# A nanobody against a Lutibacter arsenate reductase family protein

A phenylalanine on one of the target's helices marks this binding site, with acidic residues nearby and an isoleucine-rich C-terminal stretch to one side. The target is an arsenate reductase family protein from Lutibacter, and the binder is a 124-residue nanobody. All structures here are models, and every effect on binding is predicted by scoring them, not measured.

Target sequence: MKKMYHLKTCDTNRRILKEMDTSGYILQEIKTEPITVIELDELFALTNSYEVLFSRKAKKFKQMDLKNQVLTEKDYRQLILDEYTFLKRPVIINEQEVYVGNTKKRVDINQNIGIKK

Starting nanobody: QVQLQESGGGLVQAGGSLRLSCAASGRTDDFIIMGWFRQAPGKEREFVAAILSSGGLTYDADSVKGRFAISRDNAKNTVYLQMNSLKPEDTAVYYCAALGLKYFERLFTFENYWGQGTQVTVSS

Predicted complex (target, then binder):
Amino acid sequence: MKKMYHLKTCDTNRRILKEMDTSGYILQEIKTEPITVIELDELFALTNSYEVLFSRKAKKFKQMDLKNQVLTEKDYRQLILDEYTFLKRPVIINEQEVYVGNTKKRVDINQNIGIKK
Amino acid sequence: QVQLQESGGGLVQAGGSLRLSCAASGRTDDFIIMGWFRQAPGKEREFVAAILSSGGLTYDADSVKGRFAISRDNAKNTVYLQMNSLKPEDTAVYYCAALGLKYFERLFTFENYWGQGTQVTVSS
């Protein structure tokens, strides 16, 4: 099972889409179909951090003077939900591998469901 | 209170099929993952399959890939496990599980929910 969150107008995302075999992927363009609460919380379950998903490169980061603020996980979550440009791109889920921008993580679903003997 | 209730277990011949159901009740709006685990006597509980609440994304253990399929009916708050081409080694108690995301005291934490289990026995 495979999914990619991307921004159509992002040069890097367009290059990746052109070079990558996306057959079998669910593609979600985040401007026209913004990430939902449940989708973002699922990404949190896979990455264990909303900050990892948050883009400091968005124009609104400067406009809202966010560099001078101490942001919490709750703040990162709400900012991403309010404004699609705050989600890092691309976010690629390929089986148990998750890529956020250039960062790769391997997800252990058993650990996240609390499999403790 | 959250409850997970499994059903659909039973005795089946090798090569046969069963469909397990897991009905969730209570406050389930924070569930982000639901899934199935199984435990054979004397063995550790093992992952079988999981589905993300947004739908469309599923995970399968290698031992069941191609034979089992997990699905979800959001309207009924129910998760299913379609088990095909059953083998005697699939004999186990199958548990439904869910992962909820909570926000408490400025921290996001996960909360786990487990059903009581349903027995599946595959005879040769």

Numbering runs sequentially along each chain and follows no antibody scheme. Every mutation is in the nanobody, and each mutant is built from and compared with the current lead, the best design up to that point.

## CDR3 beside target F44

The first mutant, F108→V in CDR3, scores far below the starting design. The original ring lies among target F44, Y50, E73, K74 and R77, where it can meet both aromatic rings and the carbon stems of charged side chains. With valine, no reliable binding arrangement emerges. A small hydrophobic group probably cannot span these neighbours.

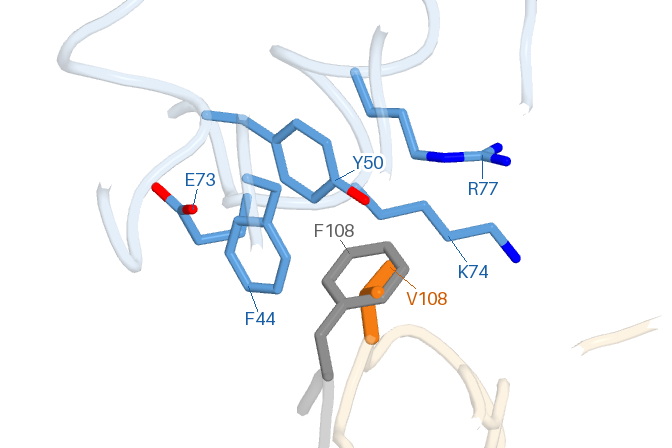
F108→V near target F44, Y50, E73, K74 and R77, with the old side chain gray, the new one orange and target residues blue. These views use one predicted model apiece and draw its polar contacts as dashes; only those that persist from model to model count as bonds in the text.

F108→K also scores far below the start. Again the model cannot place the nanobody with confidence. Lysine has length but no flat face, and its charge would sit near target K74 and R77. The loss common to both mutants is the aromatic ring.

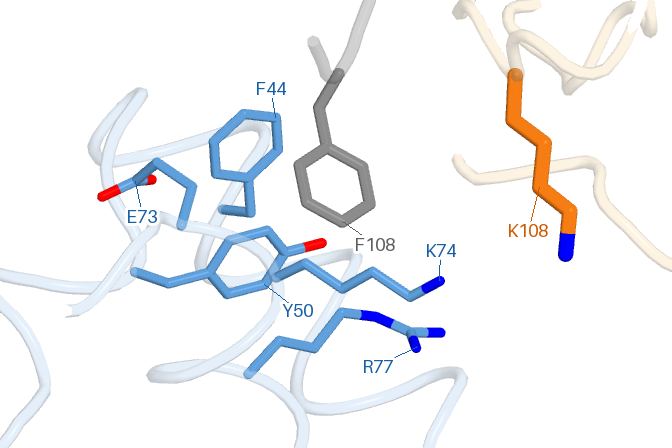
F108→K, overlaid on the earlier pose, with target F44, Y50, E73, K74 and R77.

## Around target D41 and E42

I32→V, in CDR1, scores above the starting design and becomes the current lead. Isoleucine touches target I38 and D41, whereas valine, one carbon smaller, touches D41 and E42. The shorter branched side chain may settle more comfortably against this helix.

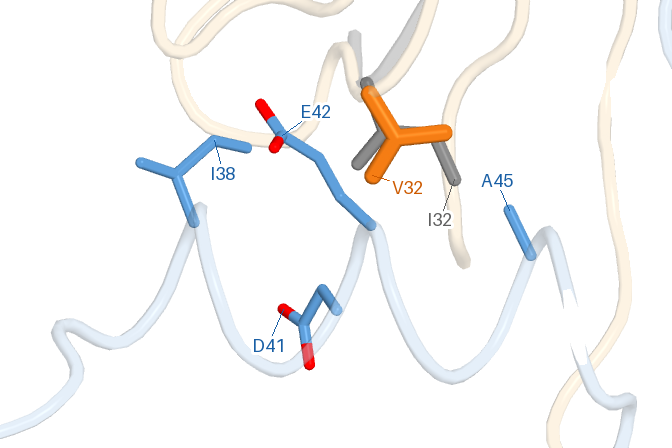
I32→V beside target I38, D41, E42 and A45.

With L101→N in CDR3, the score falls far below the current lead. Leucine rests against target D41 and F44, and the asparagine mutant has no dependable modelled position. The two side chains are similar in size, so the likely trouble is a polar amide where the target's ring favors hydrocarbon.

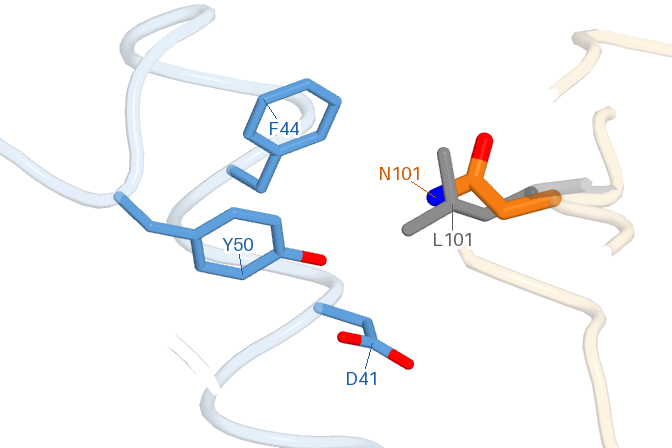
L101→N, superimposed on the earlier pose, near target D41, F44 and Y50.

The CDR2 mutant L52→R lands far below the current lead. Leucine lies against target E42, which also forms hydrogen bonds with binder S53 and S54. Arginine might seem a natural partner for glutamate, but no convincing complex results. Its bulk or charge may disturb a glutamate that already has partners.

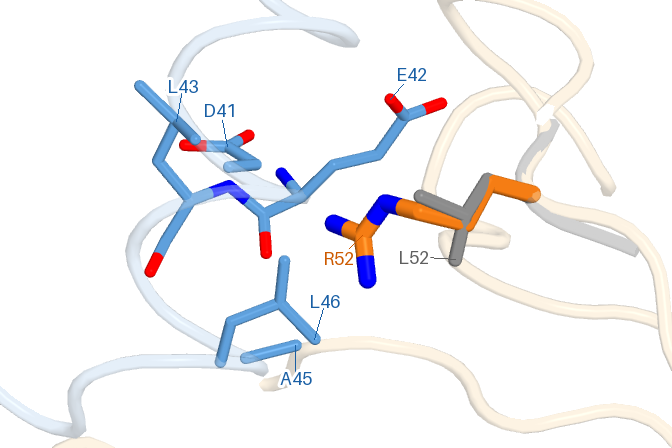
L52→R, placed on the earlier pose, with target D41, E42, L43, A45 and L46.

## The target's N terminus and the K74 region

L57→I, also in CDR2, scores above the current lead and is carried forward. In that lead, leucine reaches target M1, K2, K3 and I93. Isoleucine keeps only K2 and K3, while binder F37 gains a contact with target I115. The shorter reach does not itself explain the gain, though branching nearer the backbone may help seat the nanobody.

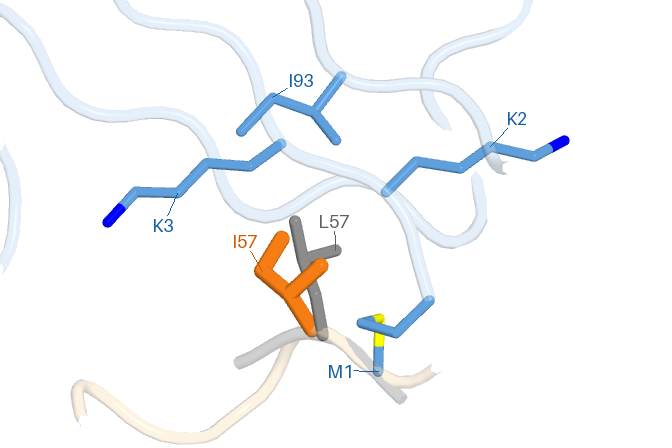
L57→I beside target M1, K2, K3 and I93.

Back in CDR3, Y103→Q scores far below the current lead. Both tyrosine and glutamine touch target K74, although binder I57 loses its contact with target K3. An aromatic face can cover a lysine's carbon chain and attract its charge, which a flexible amide probably does less well.

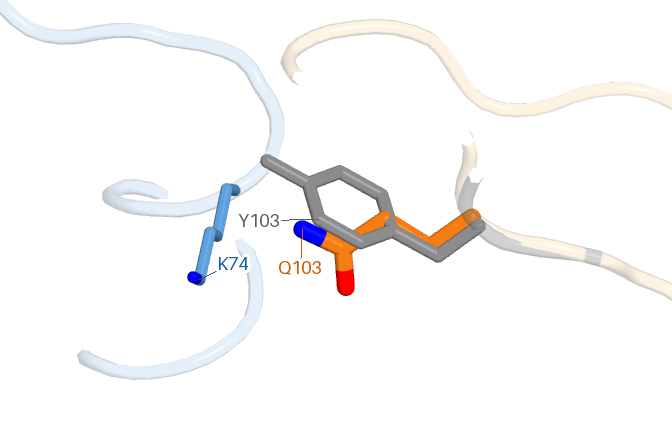
Y103→Q next to target K74.

Y103→L comes in below the current lead, though by less than glutamine. Leucine also maintains the contact with target K74, so contact alone cannot separate the three. Their order suggests that nonpolar surface helps and that tyrosine's ring helps more.

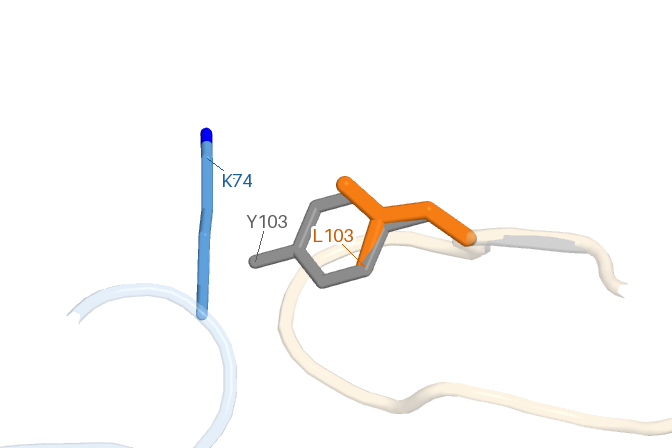
Y103→L next to target K74.

The mutant F108→D ends up far below the current lead. Aspartate could in principle pair with target K74 or R77, but it gives up the ring that meets F44 and Y50, and the model finds no settled arrangement. Hydrophobic, positive and negative replacements all fare poorly, which points to a need for aromatic shape.

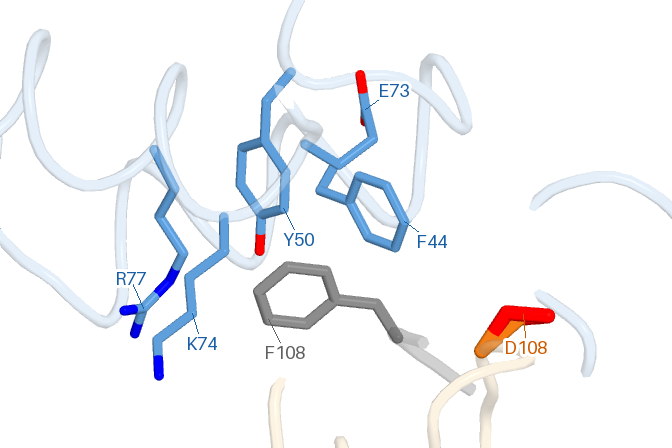
F108→D, overlaid on the earlier pose, among target F44, Y50, E73, K74 and R77.

## The target's C-terminal stretch and nearby helix

G35→Y, in CDR1, scores above the current lead and replaces it. Glycine has no lasting contact with the target. Tyrosine reaches target I109, N110 and I113 and forms a hydrogen bond to the backbone of I109, apparently filling unused space.

The surroundings adjust too. Binder I33 exchanges target I113 for A45, binder F110 picks up target N112, and the binder's own N112 meets target I113.

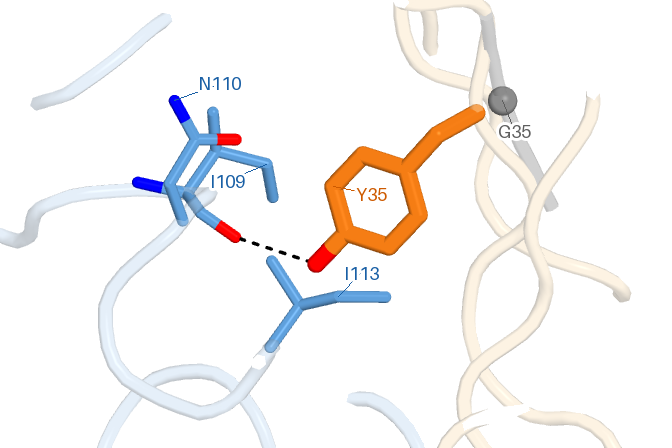
G35→Y with target I109, N110 and I113.

V32→A drops the score far below the current lead. Valine now lies against target D41 and A45, which alanine only grazes. Binder S53 gains a hydrogen bond to target E42 but loses its contact with I38, and binder Y59 loses target Q96. Position 32 seems to have a narrow size optimum, with isoleucine a little large and alanine too small.

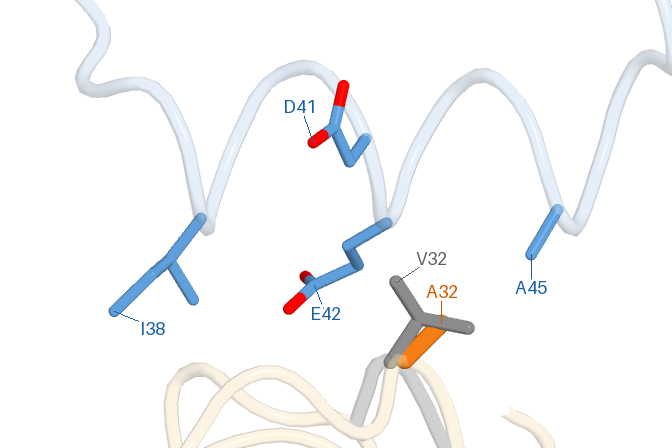
V32→A near target I38, D41, E42 and A45.

Y35→F scores about level with the current lead, so tyrosine stays. Phenylalanine still touches target I109 and I113, but the backbone hydrogen bond and the N110 contact disappear, as does binder Y59's contact with target Q96. Since losing the hydroxyl costs little, the ring probably supplies most of the advantage over glycine.

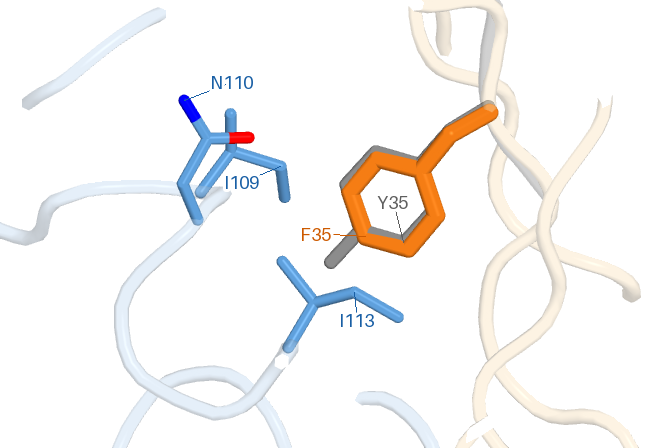
Y35→F with target I109, N110 and I113.

At the base of CDR3, A98→I scores far below the current lead. Alanine only brushes target I113, and with isoleucine the nanobody's placement becomes uncertain. A light contact need not mean spare room: the larger side chain may crowd the target or the nanobody's own neighbouring residues.

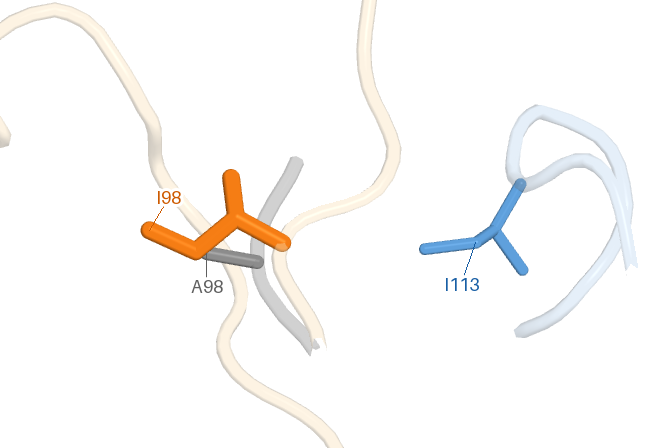
A98→I, superimposed on the earlier pose, near target I113.

## CDR1 and CDR2 across the site

I57→M puts the mutant far below the current lead. Isoleucine, which in this lead touches target M1, K2 and K3, gives way to a methionine touching M1, K3 and I93. Binder E44 also loses its salt bridge to target K117. Both leucine and methionine can reach I93 and both trail isoleucine, so compact shape may matter more than reach.

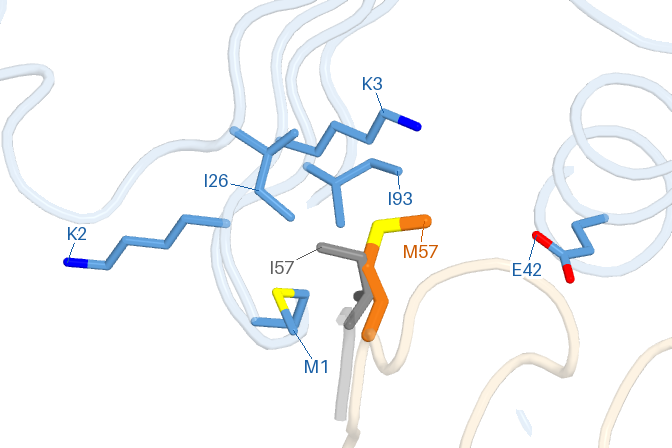
I57→M among target M1, K2, K3, I26, E42 and I93.

For I33→Y in CDR1, the score is far below that of the current lead. Either side chain touches target A45, but with tyrosine, binder E44 loses its packing and salt bridge with target K117, and binder I57 loses target K2. These scattered losses suggest that the bulky ring shifts the nanobody's seating.

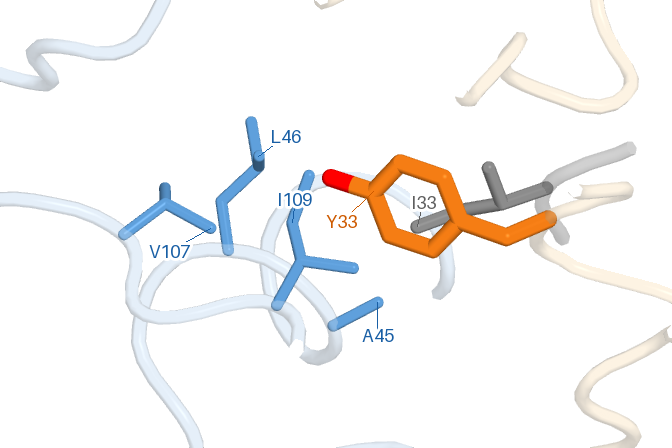
I33→Y near target A45, L46, V107 and I109.

F31→T, in the same loop, leaves the score essentially unchanged and is not kept. Both residues make only glancing contact with target I38. Unlike binder F108, this phenylalanine appears to contribute little to the interface.

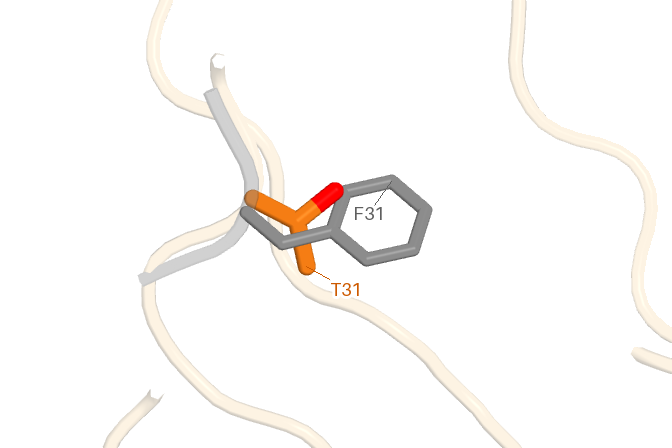
F31→T, with no target residue close enough to be drawn.

The CDR2 mutant Y59→W scores on a par with the current lead, which is retained. Tyrosine contacts target E95, Q96 and I109 and forms a hydrogen bond to the E95 backbone. Tryptophan preserves that bond and trades Q96 for L46 and I93, while the salt bridge from binder E44 to target K117 disappears. The gains and losses may roughly cancel.

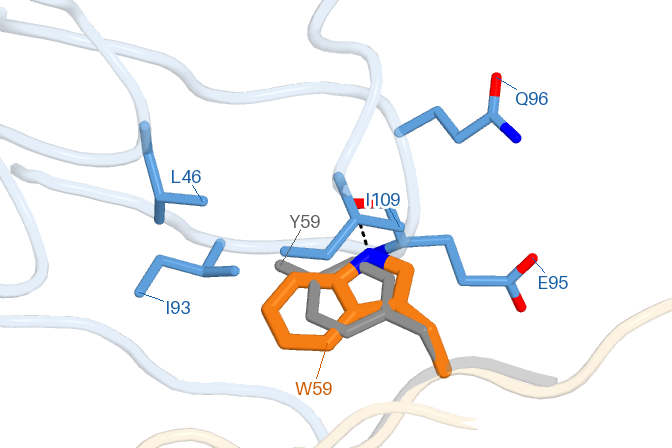
Y59→W with target L46, I93, E95, Q96 and I109.

## The whole interface

The best design combines I32→V, L57→I and G35→Y. It scores far above the start, and its interface is predicted with confidence.

Final nanobody: QVQLQESGGGLVQAGGSLRLSCAASGRTDDFVIMYWFRQAPGKEREFVAAILSSGGITYDADSVKGRFAISRDNAKNTVYLQMNSLKPEDTAVYYCAALGLKYFERLFTFENYWGQGTQVTVSS

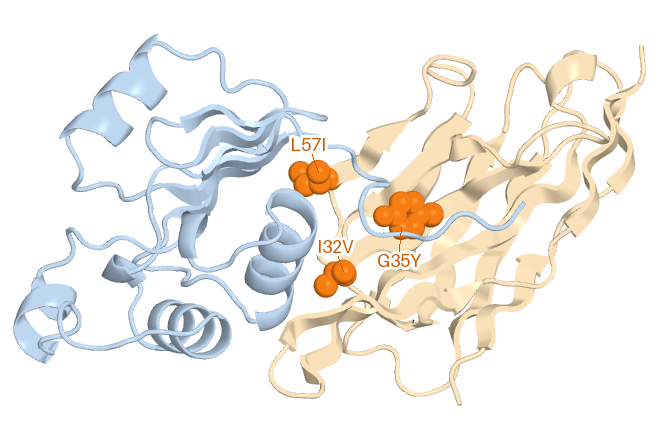
The final complex, with the target pale blue, the binder pale orange and side chains that differ from the start shown as orange spheres.

Around target F44 and K74, the predictions favor nonpolar and aromatic side chains in CDR3: phenylalanine at 108, leucine at 101 and tyrosine at 103. Along the helix bearing target D41, E42 and A45, they favor medium-sized hydrophobic residues, namely binder V32, I33 and L52. Against the target's N terminus, isoleucine is preferred at binder position 57.

Target I109 and I113 are predicted to suit an aromatic ring at binder position 35, with or without a hydroxyl, while binder position 98 does better staying small. Position 59 accepts tyrosine or tryptophan, and position 31 tolerates threonine.

Other modelled contacts are not probed by any mutation. Binder S53 and S54 form hydrogen bonds with target E42, and binder L99 and F110 add nonpolar packing. Framework residues F37, E44, R45, F47 and W114 line the target's C-terminal stretch.

The predictions argue against removing the rings at binder positions 103 and 108, making 101 polar, shrinking 32 to alanine, lengthening 57 to methionine, or adding bulk at 33 and 98. They also discourage swapping a well-fitted hydrophobic side chain for a charged one, as at 52 and 108, merely because an opposite charge lies nearby.